Nanobody designs against the autoproteolytic subunit of DNA polymerase V

The target was the autoproteolytic subunit of DNA polymerase V from Pseudomonadota, an error-prone enzyme that copies past DNA damage.

Target sequence: MVQGTVRAGFPSPADDFSVKRHDLNELLITHPSATFFWRVRGTSMLAAGIADGDILVVNRALVPHHGDIVVAEVDNDFTVKYLHKRAGRVKLRAADPTFPDIVFEDAEAQRLVVVGVVTSTIKRFR

Starting nanobody: QVQLQESGGGLEQAGDSLRLSCAASGLTFSNQPAGWFRQAPGKEREFVAYIIWSGGSTYYTNSVKGRFTISRDNAKNTVYLQMNSLKPEDTAVYYCARSLFYGRLKKEEDYDYWGQGTQVTVSS

Predicted starting complex, target first:
Amino acid sequence: MVQGTVRAGFPSPADDFSVKRHDLNELLITHPSATFFWRVRGTSMLAAGIADGDILVVNRALVPHHGDIVVAEVDNDFTVKYLHKRAGRVKLRAADPTFPDIVFEDAEAQRLVVVGVVTSTIKRFR
Amino acid sequence: QVQLQESGGGLEQAGDSLRLSCAASGLTFSNQPAGWFRQAPGKEREFVAYIIWSGGSTYYTNSVKGRFTISRDNAKNTVYLQMNSLKPEDTAVYYCARSLFYGRLKKEEDYDYWGQGTQVTVSS
């Protein structure tokens, strides 16, 4: 059996991603083939091997767990961070400790929208 | 080749409204993110707004928030900018743009395709 290594032409999301104000549960539920490509801007995840300009493979069908790298929407902006989800506490943490954690207290948990789980990064040299 | 064509620009008075349109042709991916930028005389081109998905995930520069609305019609491959409560400082050439990738789309380098621009002039 031949195992594939790198797959060129990762599929874009099958349909337009529509984020409604109270569809958070729908965003977290497994969707067939809900994979899309996200261009990285910034260096907060460089120590995790994610550099500015990289293309992330993001899967919306996965349930985010503690320790996952996620694309998240916070305060009308997007970020790529580790998800820290333990003991009822939710944080977004950069791979670089010089970046501050983004902490969500119980009342603030709903202002975090996890767009999807990052499953791989694609480095383009051209 | 992907081509973007803005339309709907013109001369308006302060307080009026105007809707810009950006039709795309040659796009393989009609659902890709879109943005609007503008360039006032003597200034650098600046970000105005982007839309990632239909019906959501929009972002606006502070000077237009609450007055401008970006929207899209994927069936027509068209993106719109509804500009209400126009001010003289909104005078600029307005450019639409499209990105191949999702992301934080606030800078020119985040976009892969650009239109030719349409002039909006707002008199006091």

The site lay mostly on the target's strands, comprising the run of Phe36, Phe37, Trp38 and Arg39 along with Ile55, Glu73, Asp77, Phe78 and Val115. Loops supplied Arg41, Arg60, Asn76 and Arg124. Numbering is sequential along each chain and follows no antibody scheme. All structures and binding effects here were computed, and would need experiments to confirm them.

1. The first candidate put tyrosine in place of the binder's Asp112, a CDR3 residue that formed a salt bridge with the target's Arg39. The edit was predicted to reduce affinity sharply relative to the starting design. No reliable pose emerged. Tyrosine is bulky and uncharged, so losing the charge pair was a likely cause.

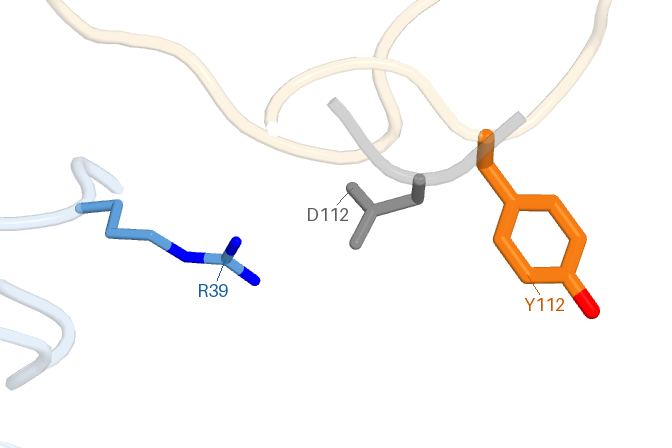
Tyrosine in place of Asp112 near Arg39, with the old side chain gray, the new one orange and the target blue. These views use one predicted model apiece and draw its polar contacts as dashes; a bond that most other predictions lack is treated as absent in the text.

2. Glutamate went in place of CDR3's Tyr111, which only grazed the target's Arg39. In this variant, predicted recognition of the target was far poorer, and the binder could not be placed with confidence. So slight a contact did not explain the loss, though the ring may have helped support the loop.

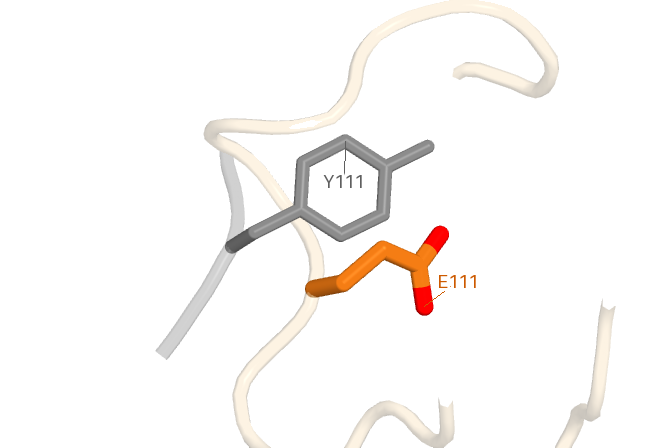
Glutamate in place of Tyr111, with no target residue near enough to be drawn.

3. This candidate had glutamate in place of Leu100, tyrosine in place of Phe101 and proline in place of Glu109, all in CDR3. Leu100 had no lasting target contact, Phe101 lay against the target's Phe37, Arg39, Ile55 and Arg124, and the backbone of Glu109 hydrogen-bonded to Arg41. With these edits, modelled binding appeared enhanced, and the candidate became the running best. Tyr101 kept the packing on Phe37, Arg39 and Ile55 and hydrogen-bonded to Arg124. Pro109 retained the backbone bond, Glu100 stayed clear of the target, and the binder's Lys106 lost a salt bridge with the target's Asp77. The new hydrogen bond or a stiffer loop might have helped, but no edit was tested alone.

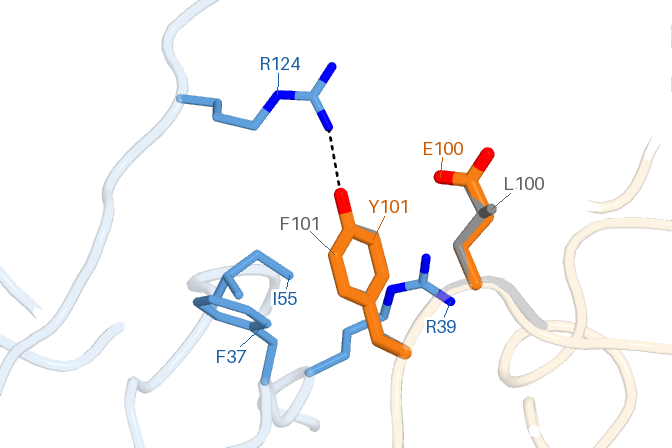
Tyrosine in place of Phe101 and glutamate in place of Leu100, with the target's Phe37, Arg39, Ile55 and Arg124.

4. Lysine went in place of Trp53 in CDR2, with phenylalanine in place of Gly103 and glutamate in place of Asp112 in CDR3. Trp53 had brushed the target's Arg60, Gly103 had lightly touched Trp38, Arg39 and Phe78, and Asp112 had paired with Arg39. The computed verdict was a severely impaired binder, without a dependable pose. A ring at 103 may have crowded the target, although the lost tryptophan or the longer acid could also have been responsible.

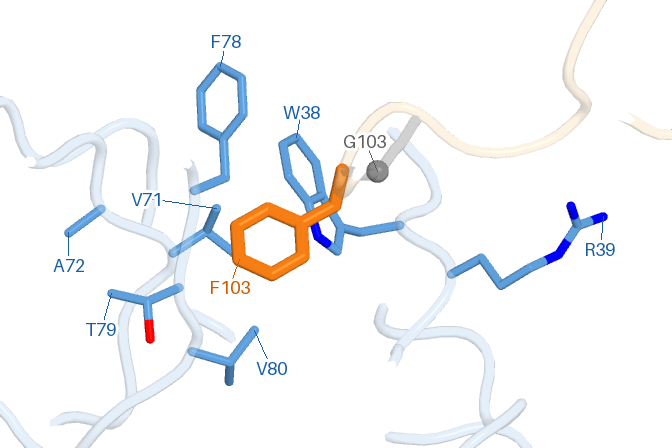
Phenylalanine in place of Gly103, laid onto the earlier design's pose, among target residues including Trp38, Arg39 and Phe78.

5. Leucine was tried in place of CDR3's Asp110, the salt-bridge partner of the target's Arg41. Predicted affinity showed a steep decline from the running best. Leu110 hardly reached Arg41, and the pose shifted. The binder's Trp53 settled on Arg60 and its Leu105 on Phe78, while Arg104 left Phe78 and Pro109 lost its bond to Arg41. Leucine resembles aspartate in shape but has no charge, which suggested that the salt bridge had anchored the loop.

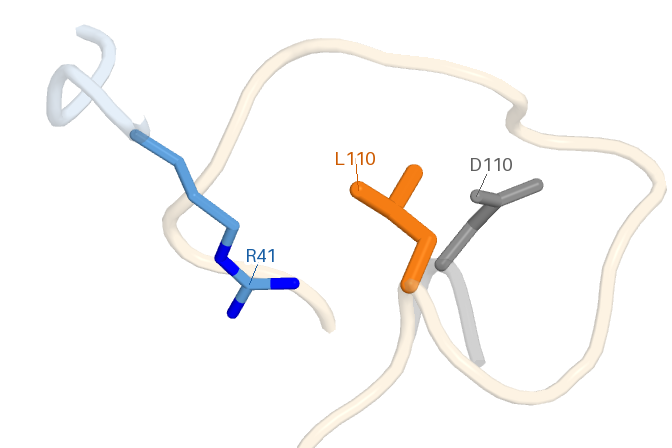
Leucine in place of Asp110 beside the target's Arg41, with the old binder laid onto the new pose.

6. Serine went in place of CDR3's Arg104, which formed a salt bridge with the target's Asp77 and rested on Phe78. The edit was predicted to be roughly affinity-neutral and was not kept. Ser104 made only glancing contact with Trp38, but the binder's Lys106 regained its salt bridge with Asp77. One positive side chain apparently covered for the other.

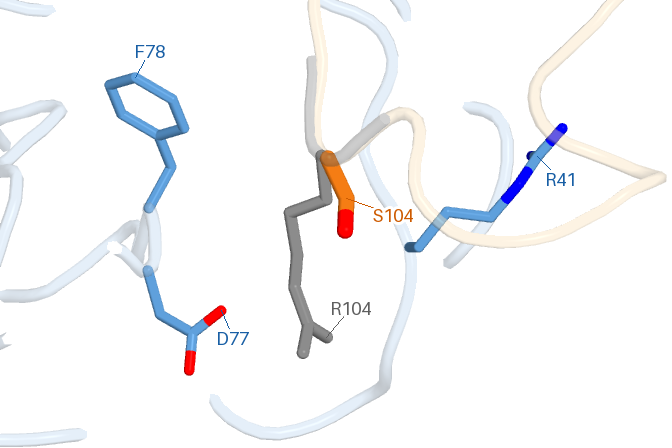
Serine in place of Arg104, with the target's Arg41, Asp77 and Phe78.

7. This candidate had tryptophan in place of Tyr101, isoleucine in place of Tyr102 and tryptophan in place of Asp110, all in CDR3. Tyr101 had contacted the target's Phe37, Arg39, Ile55 and Arg124, and Asp110 had paired with Arg41. Tyr102 had packed against Phe36 and Trp38 while making backbone-to-backbone hydrogen bonds with Phe37 and Arg39, as neighbouring strands do. Modelled recognition was much poorer, and no convincing pose was found. Losing Asp110 might have been enough, given candidate 5, so the other two edits could not be judged.

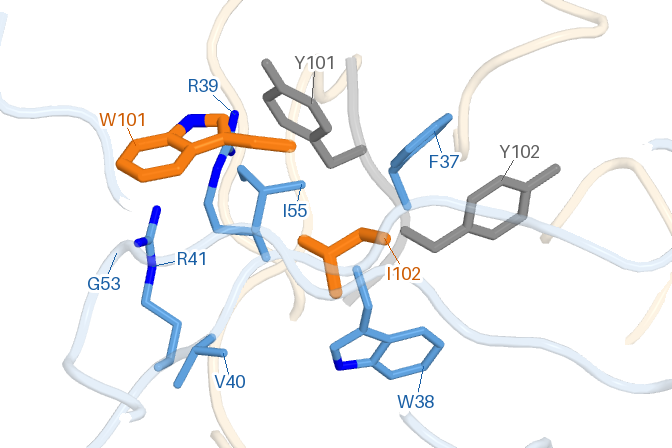
Isoleucine in place of Tyr102 and tryptophan in place of Tyr101, laid onto the earlier design's pose, near target residues including Phe37, Trp38, Arg39 and Ile55.

8. Aspartate went in place of Tyr59 in CDR2, with arginine in place of Gly103 and lysine in place of Arg104 in CDR3. Tyr59 had leaned on the target's Asn76, Gly103 had skimmed Trp38, Arg39 and Phe78, and Arg104 had engaged Asp77 and Phe78. With these edits, predicted binding appeared greatly diminished, and the pose was uncertain. Since position 104 had tolerated serine, the likelier causes were a long side chain at 103 or an acid at 59, near the target's acidic Glu73 and Asp77.

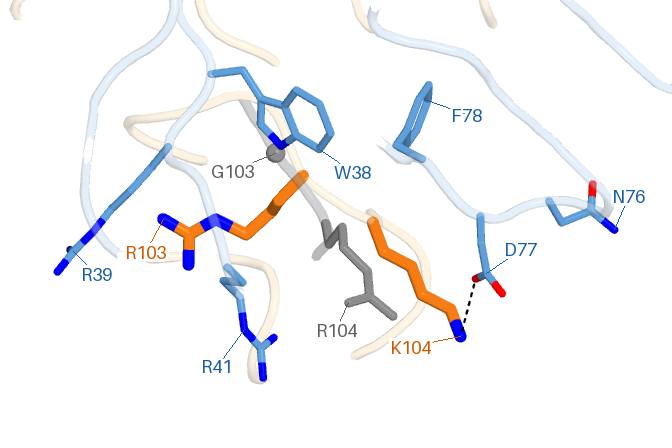
Lysine in place of Arg104 and arginine in place of Gly103, near target residues including Trp38, Arg39, Asp77 and Phe78.

9. Tyrosine was tried in place of Arg104, the CDR3 residue that met the target's Asp77 and Phe78. The computed verdict was a roughly equivalent binder, and the edit was not kept. Tyr104 packed against Trp38, Val40, Arg41 and Phe78, and hydrogen-bonded to Trp38 and the backbone of Arg41. The binder's Ser99 gained a hydrogen bond to Arg39 and Lys106 paired with Asp77, while Pro109 lost its bond to Arg41. The added contacts brought no clear benefit, suggesting that the interface depended little on this side chain.

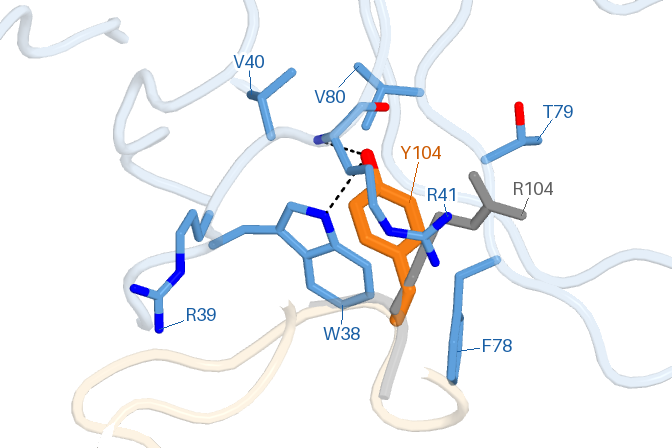
Tyrosine in place of Arg104, among target residues including Trp38, Val40, Arg41 and Phe78.

10. In CDR3, aspartate went in place of Tyr102 and methionine in place of Lys106. Tyr102 had lain on the target's Phe36 and Trp38 and paired with its strand, while Lys106 had hydrogen-bonded to the backbone of Asn76. Predicted affinity declined from the running best. Asp102 kept the backbone bonds and the contact with Trp38 but lost Phe36, and Met106 made no steady contact. In CDR2, Ile52 picked up Trp38 and Ser54 picked up Phe36. The backbone pairing may have preserved the pose, while a small acid against aromatic rings, the missing lysine, or both accounted for the decline.

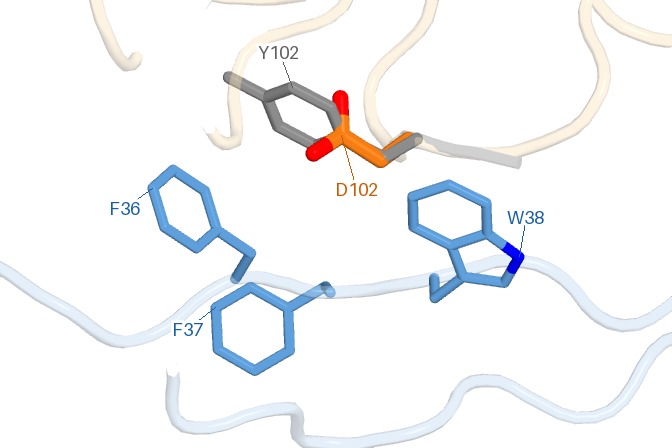
Aspartate in place of Tyr102, with the target's Phe36, Phe37 and Trp38.

11. This candidate had aspartate in place of Ser99 and glutamate in place of Tyr101, both in CDR3. Ser99 had just touched the target's Arg39, and Tyr101 had contacted Phe37, Arg39, Ile55 and Arg124. The pair was predicted to reduce affinity heavily, leaving no trustworthy pose. Despite the nearby arginines, glutamate was probably a poor substitute for a ring against Phe37 and Ile55, though Asp99 may have shared the blame.

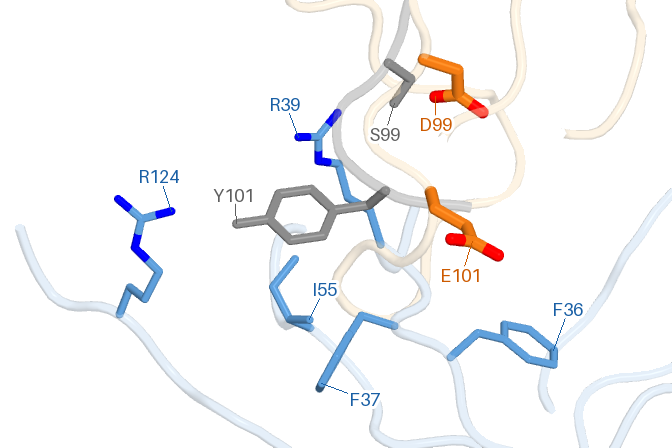
Glutamate in place of Tyr101 and aspartate in place of Ser99, laid onto the earlier design's pose, with the target's Phe36, Phe37, Arg39, Ile55 and Arg124.

12. Phenylalanine went in place of Tyr101 and glycine in place of Leu105, both in CDR3. Tyr101 had packed against the target's Phe37, Arg39 and Ile55 and hydrogen-bonded to Arg124, whereas Leu105 had no stable contact. Predicted recognition was better, and this candidate became the running best. The restored Phe101 packed against Arg39, Ile55 and Arg124, and Gly105 stayed off the target. The binder's Ile52 gained contact with Trp38, and Arg104 traded Phe78 for Arg41. The tyrosine hydroxyl thus seemed dispensable. Glycine may have let the loop settle more easily, but the two edits were not separated.

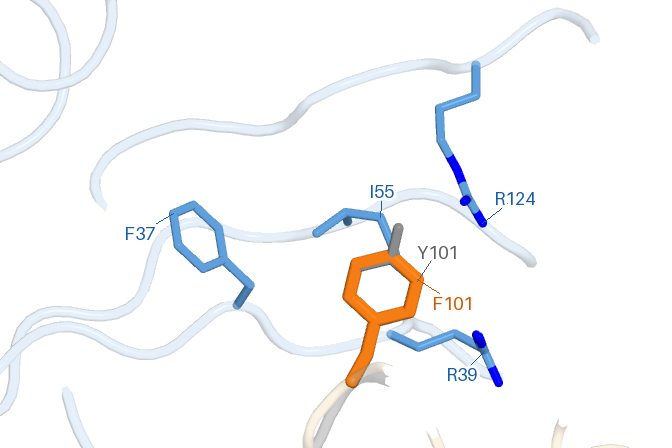
Phenylalanine in place of Tyr101, with the target's Phe37, Arg39, Ile55 and Arg124.

13. Glutamine was tried in place of CDR3's Asp110, which held the target's Arg41 by a salt bridge and Arg39 by a backbone hydrogen bond. With this edit, modelled binding appeared much diminished, and no pose was well supported. Glutamine can form hydrogen bonds but is longer and neutral. Together with the leucine result, this pointed to a need for negative charge facing Arg41.

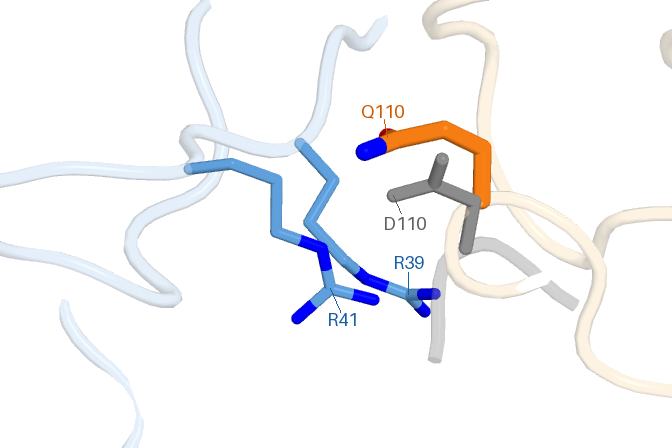
Glutamine in place of Asp110, with the target's Arg39 and Arg41.

14. This candidate had lysine in place of Gly103, isoleucine in place of Arg104 and arginine in place of Tyr111, all in CDR3. Gly103 had sat lightly against the target's Trp38, Arg39 and Phe78, Arg104 had contacted Arg41 and Asp77, and Tyr111 had grazed Arg39. The computed verdict was a badly impaired binder with no reliable placement. Every replacement of Gly103 had accompanied such a loss, consistent with a lack of room there, but none was tested alone. Tyr111 had also proved sensitive in candidate 2.

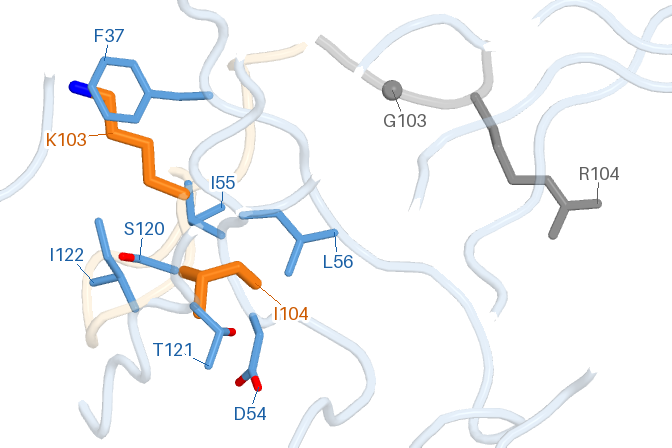
Isoleucine in place of Arg104 and lysine in place of Gly103, laid onto the earlier design's pose, with target residues including Phe37, Asp54, Ile55 and Ile122.

15. Serine was again put in place of CDR3's Arg104, which now lay against the target's Arg41 and paired with Asp77. Predicted affinity improved over the running best, and the edit was kept. Ser104 only skimmed Trp38 and Phe78, while the binder's Lys106 took over the salt bridge with Asp77. Trp53 came to rest on Trp38, and Ile52 left both Trp38 and Phe78. The same edit had made little difference in candidate 6, so its value apparently depended on Phe101, Gly105 or both. In this setting it may have relieved repulsion between Arg104 and the target's Arg41.

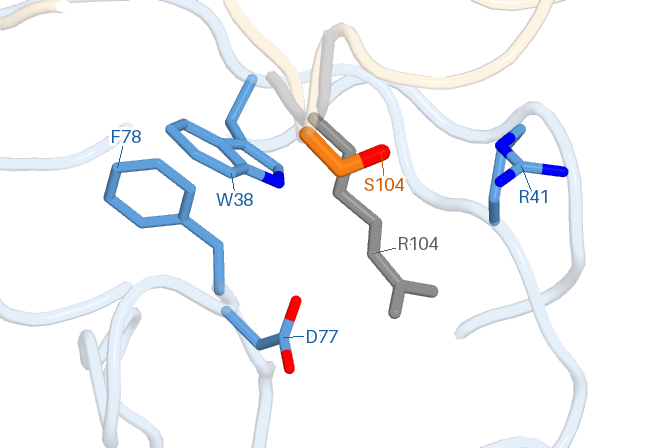
Serine in place of Arg104, with the target's Trp38, Arg41, Asp77 and Phe78.

Candidate 15 was the best design overall, predicted to bind far better than the start and with a confidently modelled interface. It carried glutamate in place of Leu100, serine in place of Arg104, glycine in place of Leu105 and proline in place of Glu109.

Final sequence: QVQLQESGGGLEQAGDSLRLSCAASGLTFSNQPAGWFRQAPGKEREFVAYIIWSGGSTYYTNSVKGRFTISRDNAKNTVYLQMNSLKPEDTAVYYCARSEFYGSGKKEPDYDYWGQGTQVTVSS

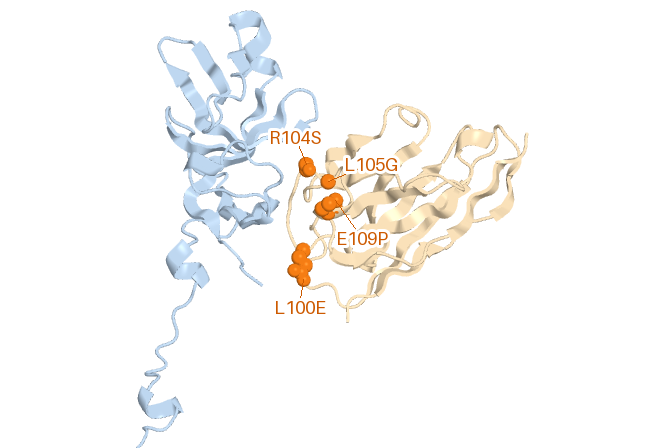
The whole final complex, with the target pale blue, the binder pale orange and the side chains that differ from the start as orange spheres.

The predictions favored a CDR3 that paired backbone to backbone with the target's Phe37 and Arg39 and presented two aromatic rings: Phe101 against Phe37, Arg39, Ile55 and Arg124, and Tyr102 against Phe36 and Trp38. They also favored aspartates at binder positions 110 and 112, facing the target's Arg41 and Arg39. In the final model, the binder's Lys106 engaged Asn76 and Asp77, and Lys107 lay against Arg41. CDR2 added two more rings, with Trp53 on the target's Phe36, Trp38 and Val115, and Tyr59 on Glu73, Asn76 and Phe78.

Small residues at binder positions 104 and 105 did best in combination, though 104 tolerated varied side chains. The edits most clearly disfavored were those that removed the charge at 110 or 112, or put glutamate in place of Tyr111. Bulk at 103 and acids at 101 or 102 also looked unfavorable, although those were only seen alongside other edits.